Biochemist: This site on the transcriptional repressor NrdR from Lactobacillus helveticus mixes greasy, methionine-rich helical surface with charged side chains and loop backbone. How does a binder cover the nonpolar part while satisfying the polar groups around it?

The target sequence is: MECPNCHQNASRVIDSRPSDENRAIRRRRECENCGFRFTTFERIETAPLLVIKNDGTREPFNRKKILHGVMAAGQKRPISSDQFEQLVDHVENKVRKQGISEISSKKIGQYVMDELADLDDVAYIRFASIYREFKDMSSFMKTMEDMMAKKGKGN

The starting design, an 82-residue minibinder, is: DPNFGPGNSIDSAIRRQFIQNAFLRGRFSEDASDDELAAALAEFAERNNYTDLFEGMSPRQIAALIRDVRGDPAFKRRLAAR

Computed backbone of the complex, before any changes:
């Protein structure tokens, strides 16, 4: 492993301990050339995940894109930063548990909408309209009407 | 997106649908003033966590929107049929 101080490939491990609830091995290393000490973490490599966009192109899965989209849809809604992060974590976990290397952006959008429907109806409606998930205006209006009819209950 | 979420047309559709629900729930008096209409909508929006959709609108603007929704021919037919 290249030393971050002198750039020689001459280090030895002086300590190893489990870290991150046994998901990583924390190692203290010492450069044999310059004596510089540094820490490394060894983790199991995660499989790459590609998103197939509507135009057929592929890009790496990027949780920041999903996060930005749900935050825009939830603007001014009573949704915390932690709730947005948790939603994105749930979506990412659901995708990765399938054990696939490629997934469509449409499928990701559906997972996001499933999470939003339980979180905030206005954010759900806004997100669905951004991603053009409705076949026509009637379907959009019906969805909105049904969501709002539940809000009038008990008042 | 720098155009603010869903854009004005989506929020406008949400506002109008919410106002229709308020009519169907009997939240507006037939002889209500602008201030009375705005107060009734504000109360209904507060109970349903929709106050942000009407933020920045004056009572006069809210009352105008309520009257515009009531005057929509498709909604008038639905309201009369109940």

Structural biologist: Every structure and binding effect here is computed, not measured. In the starting model, the binder's first helix lies against target I125, R126, M144 and M148. Its third helix and the adjoining loops meet target K76, R77, D121 and V122. Each step makes a change to the running best, beginning with this design.

Biochemist: What is the expected effect of N21M on binding?

Structural biologist: It is expected to diminish binding greatly. Binder N21, in the first helix, rests against target M148 and hydrogen-bonds to its backbone. The methionine variant has no reliable modelled placement. Its side chain cannot donate that hydrogen bond, which may explain the loss.

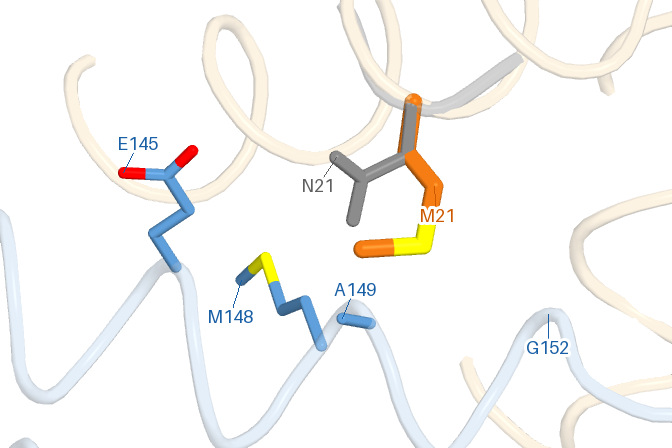
N21M laid onto the earlier design's pose, with the old side chain gray, the new one orange, and target E145, M148, A149 and G152 blue. Here and below, any dashes link polar atoms that lie close in one sampled model; only those that persist from model to model count as bonds in the text.

Biochemist: Is Q17Y beneficial, detrimental or neutral?

Structural biologist: Detrimental, by prediction. Binder Q17 sits on the first helix among target M144, E145 and M148. With tyrosine, the arrangement of the complex becomes uncertain, so I can only infer that a rigid ring fits this space poorly.

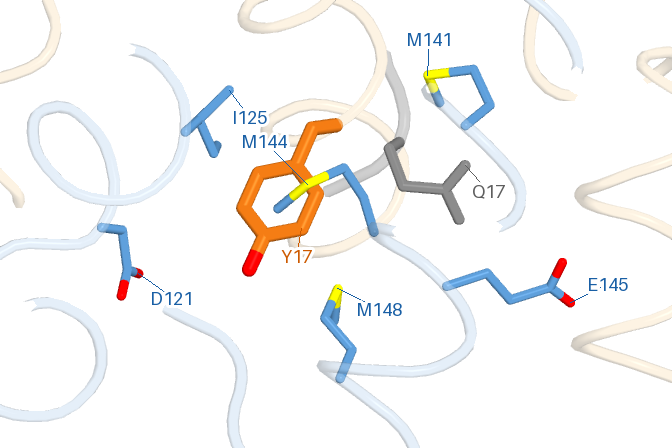
Q17Y with target residues including M144, E145 and M148.

Biochemist: Is N49W an improvement or a regression over the running best?

Structural biologist: A large predicted regression. Binder N49, in the loop before the third helix, forms a backbone hydrogen bond with target R77. The variant gives no trustworthy pose. Tryptophan has the same backbone groups, so its bulk or its effect on loop shape may be responsible.

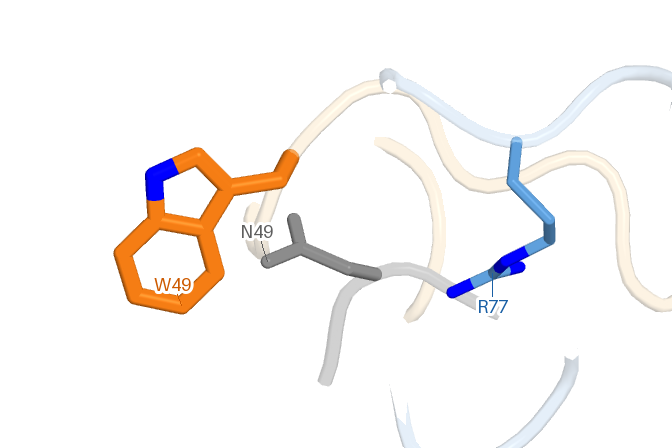
N49W laid onto the earlier design's pose, beside target R77.

Biochemist: What should A13F do to binding?

Structural biologist: It is expected to have little effect. Binder A13, in the first helix, only grazes target F140 and M144, whereas phenylalanine lies against M141, M144 and E145. Among other shifts, binder I10 and I14 gain nonpolar contacts, but binder Q17 leaves target M144 and binder R78 loses its salt bridge to target E145. Gains and losses may cancel, and alanine stays.

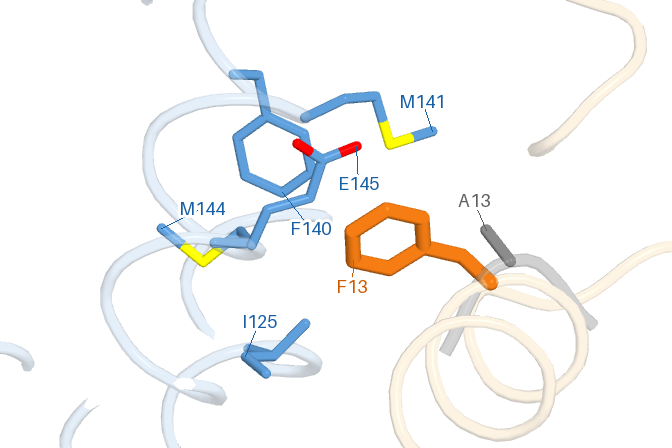
A13F with target I125, F140, M141, M144 and E145.

Biochemist: Which label fits D52Y?

Structural biologist: It is predicted to be detrimental. Binder D52, in the third helix, lies against target R77 and forms a salt bridge with it. The tyrosine variant cannot be placed with confidence, and losing the negative charge beside that arginine is a plausible cause.

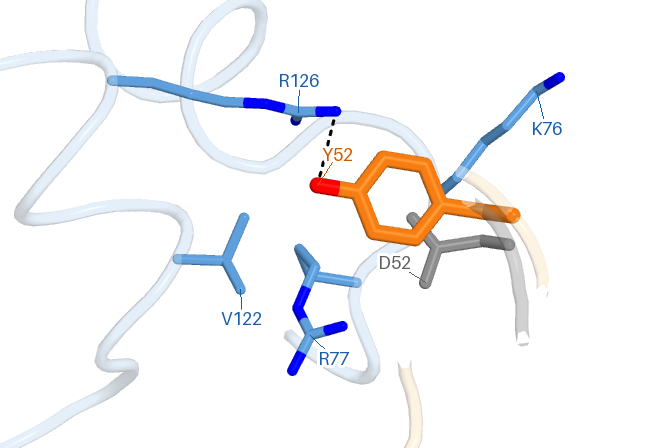
D52Y with target K76, R77, V122 and R126.

Biochemist: Does A74R improve on the running best or fall behind it?

Structural biologist: It is a predicted improvement and becomes the running best. Neither alanine nor arginine at this position in the binder's fifth helix holds a steady contact with the target, and binder R47 loses its contact with target N155. The contacts do not explain the gain.

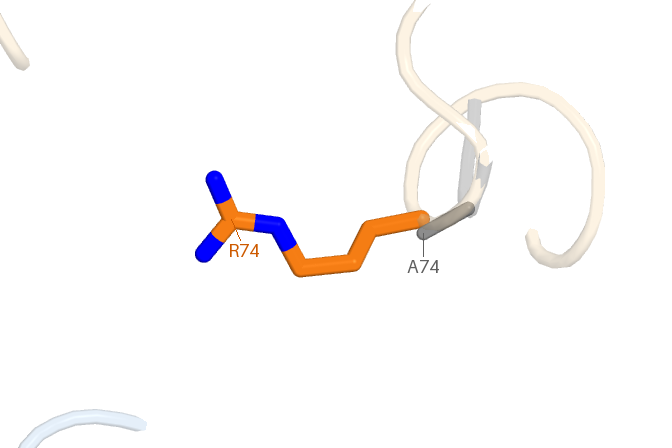
A74R, with no target residue close enough to be drawn.

Biochemist: With R74 in place, what is the expected effect of Y50F?

Structural biologist: Much weaker predicted binding. Binder Y50, in the third helix, nestles against target D121, V122 and M148 and hydrogen-bonds to D121. Phenylalanine lacks only the hydroxyl, yet the variant has no dependable pose. That suggests the bond to the aspartate matters and the ring alone is insufficient.

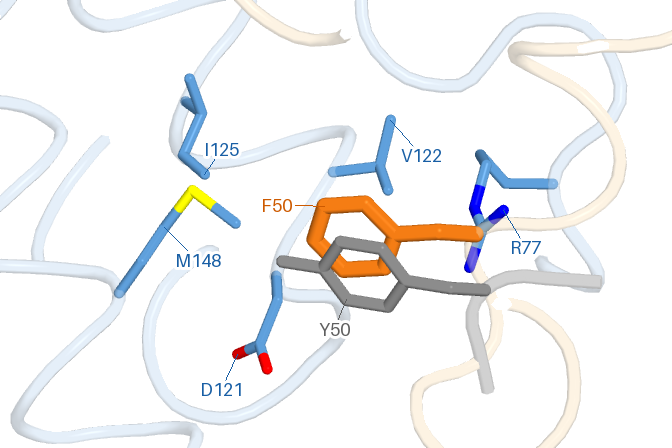
Y50F with target R77, D121, V122, I125 and M148.

Biochemist: Would you call F18I beneficial, detrimental or neutral?

Structural biologist: Strongly beneficial in the predictions, so it is carried forward with A74R. Before this step, binder F18 on the first helix only brushes target M148, while isoleucine settles against it. Binder A13 also gains contact with target M144, and binder R25 a hydrogen bond to the backbone of target G152. The smaller, branched side chain may let the helix seat more snugly.

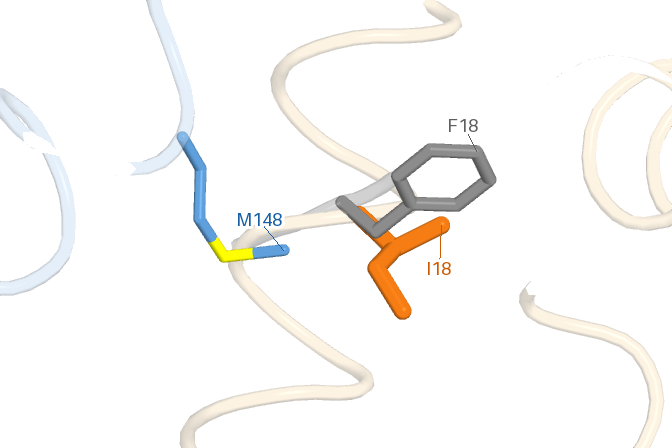
F18I beside target M148.

Biochemist: Is D11E an improvement or a regression over F18I/A74R?

Structural biologist: Neither; it is predicted to perform on par, so aspartate stays. Both acids form a salt bridge from the binder's first helix to target R126, although binder I10 loses contact with that arginine in the variant. The extra length seems tolerable while the charge pair survives.

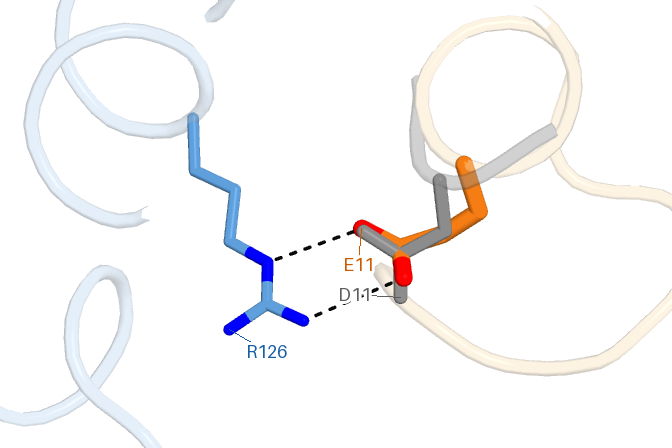
D11E beside target R126.

Biochemist: How is Q17E expected to affect binding?

Structural biologist: No appreciable effect is expected, and glutamine stays. Glutamate has nearly the same shape and keeps the contacts with target M144, E145 and M148. It puts a like charge near E145, and binder R78 now touches E145 without a salt bridge. Preserved packing may matter more here than the less favorable charge arrangement.

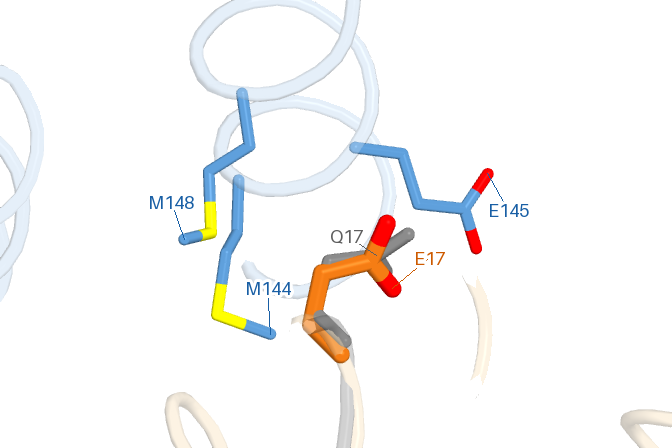
Q17E with target M144, E145 and M148.

Biochemist: How would you label L53K?

Structural biologist: Severely detrimental, as computed. Binder L53, in the third helix, makes a nonpolar contact with target V122. No convincing complex emerges with lysine, probably because burying a charge against valine costs hydration and offers no partner in return.

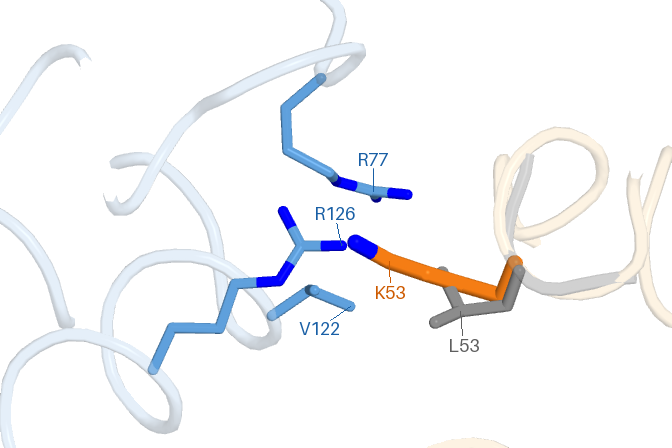
L53K laid onto the earlier design's pose, with target R77, V122 and R126.

Biochemist: Does R25E come out ahead of the running best or behind it?

Structural biologist: About level in predicted binding, so it is not kept. Binder R25, on the first helix, touches target G152 and hydrogen-bonds to its backbone. Glutamate makes no lasting target contact, which suggests that this link to the target's tail contributes little.

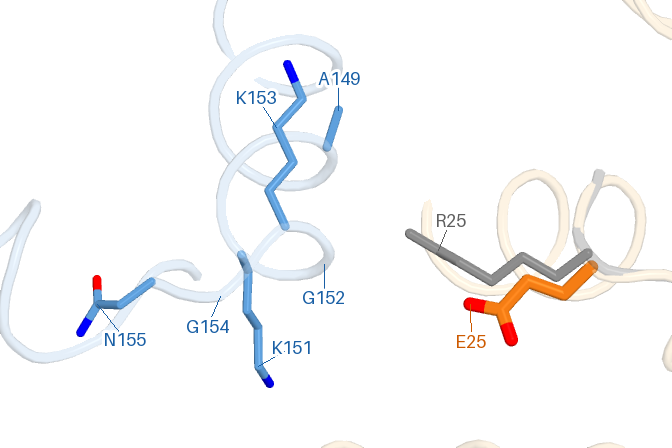
R25E with target A149 and K151 through N155.

Biochemist: What effect do you expect from I10P?

Structural biologist: Essentially none on modelled binding, and isoleucine stays. Binder I10 lies against target R126, S129 and F140. Proline keeps only S129, but binder F4 picks up target M137 and F140, perhaps compensating. The position is also early in the first helix, where proline is generally easier to accommodate.

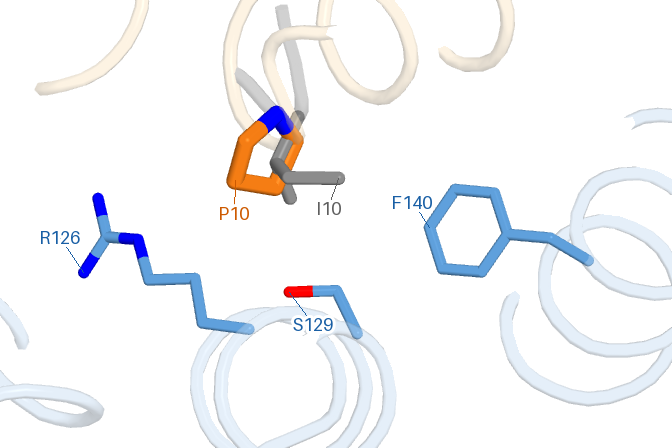
I10P with target R126, S129 and F140.

Biochemist: Beneficial, detrimental or neutral for Q17S?

Structural biologist: The prediction is detrimental. Serine keeps target M144 but no longer reaches E145 or M148. Other contacts shift both ways, with binder N21 gaining target M148 and binder A13 losing target M144, for example. Taken with tyrosine and glutamate, this suggests that position 17 needs a side chain of about glutamine's size and shape.

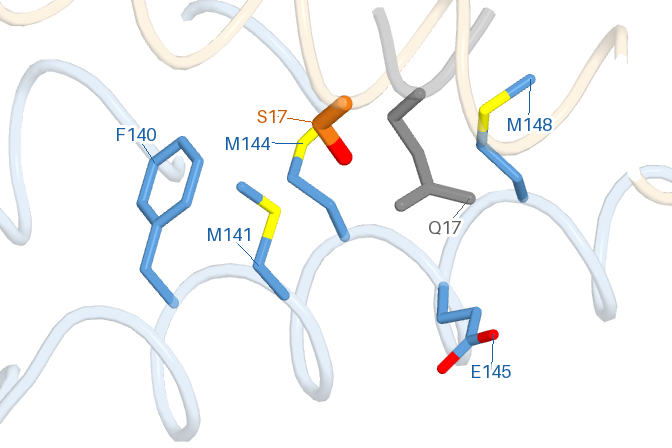
Q17S with target F140, M141, M144, E145 and M148.

Biochemist: Is R78F an improvement or a regression?

Structural biologist: A predicted regression. Binder R78, in the fifth helix, forms a salt bridge with target E145, which phenylalanine trades for contact with target M141. Binder N21 gains target M148, but binder A13 and Q17 lose target M144 and M148, respectively. Since Q17E loses the same bridge without a clear penalty, the altered packing may share the blame.

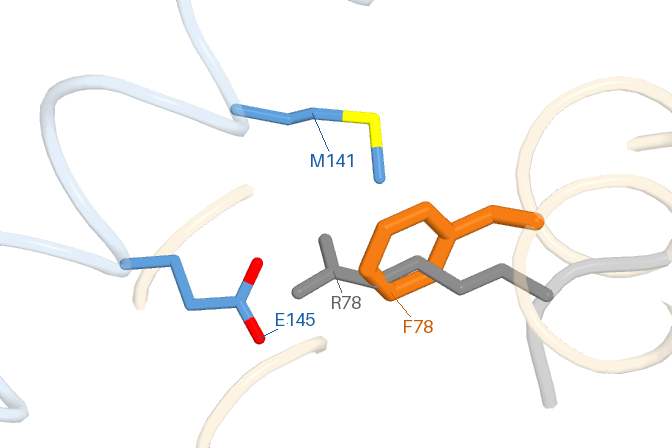
R78F, with the old binder laid onto the new pose, beside target M141 and E145.

Biochemist: What is R74K expected to do?

Structural biologist: It is expected to leave binding about the same, so arginine stays. Neither side chain engages the target steadily. Both are positive, which would fit a general electrostatic advantage over alanine, but the contacts cannot establish that.

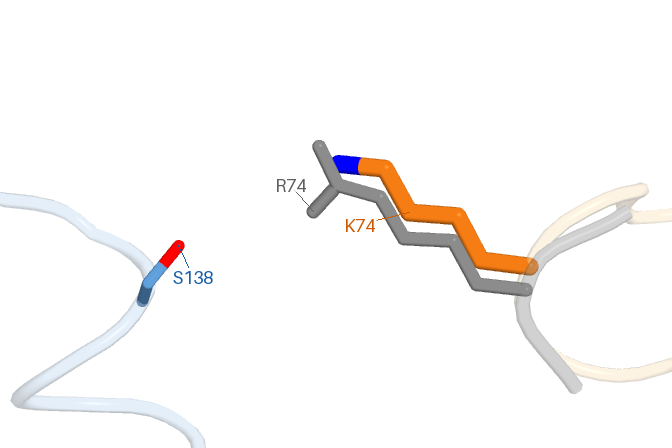
R74K with target S138.

Biochemist: Which label goes with D11L?

Structural biologist: Highly detrimental to predicted binding. Leucine cannot form the salt bridge from binder D11 to target R126, and the variant's placement is unresolved. Because glutamate is tolerated here, negative charge appears to be the important property.

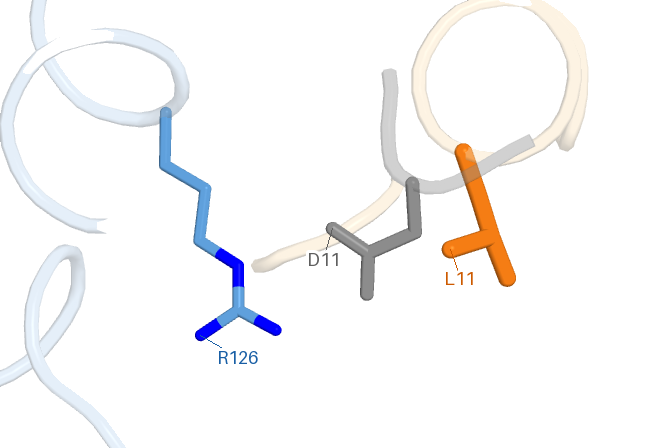
D11L beside target R126.

Biochemist: Against the running best, is R25D a gain or a loss?

Structural biologist: Neither; the computed binding is comparable, and arginine stays. Like glutamate, aspartate gives up the hydrogen bond to target G152 and finds no stable replacement. That supports the inference that this contact is dispensable.

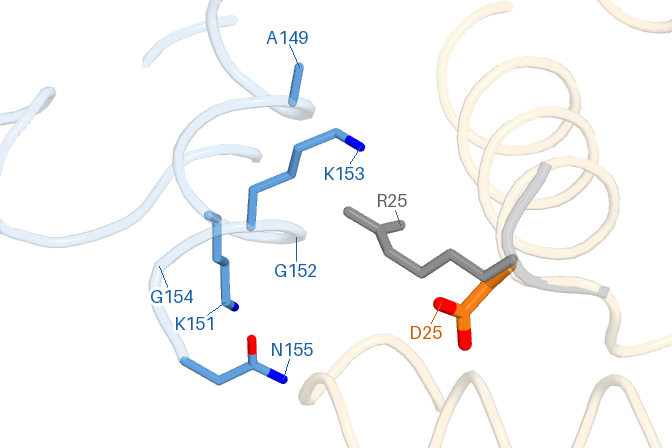
R25D with target A149 and K151 through N155.

Biochemist: Which design is best overall?

Structural biologist: F18I/A74R, which is predicted to bind far better than the start and has a confidently modelled interface.

Its sequence is: DPNFGPGNSIDSAIRRQIIQNAFLRGRFSEDASDDELAAALAEFAERNNYTDLFEGMSPRQIAALIRDVRGDPRFKRRLAAR

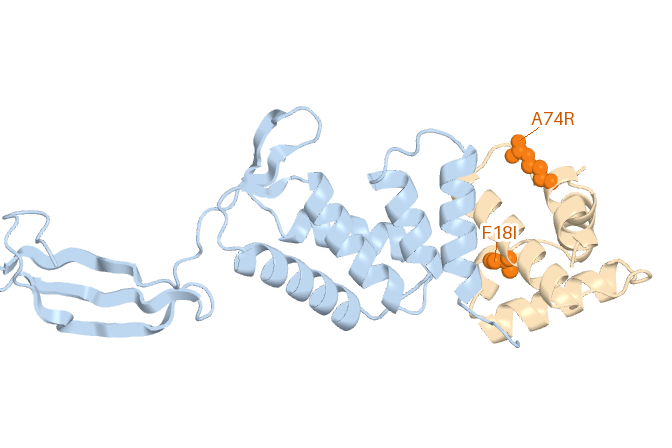
The whole final complex, with the target pale blue, the binder pale orange, and the F18I/A74R side chains as orange spheres.

Biochemist: What does this target want from a binder?

Structural biologist: The predictions favor closely fitted nonpolar side chains surrounded by matched polar partners. On the binder's first helix, I14 covers target V122, I125 and M148, though no change tests it. Isoleucine is much preferred to phenylalanine at binder position 18, and glutamine or glutamate at 17 spans target M144, E145 and M148. On the third helix, the predictions favor leucine at 53 against target V122 and tyrosine at 50, with its hydroxyl available to target D121.

Around that core, they favor an acid at binder 11 for target R126, aspartate at 52 for target R77, and arginine at 78 near target E145. Arginine or lysine suits binder 74, for reasons the contacts leave open. Asparagine is best retained at binder 49 and 21, although N21 is not among the final model's contacts. Binder positions 10, 13 and 25 tolerate the changes tried.

The predictions disfavor replacing the binder's acids at 11 and 52 with bulky neutral residues, putting lysine against target V122, or removing the hydroxyl of binder Y50. They also disfavor methionine at binder 21, tryptophan at 49, phenylalanine at 78, and either a large ring or a very short side chain at 17.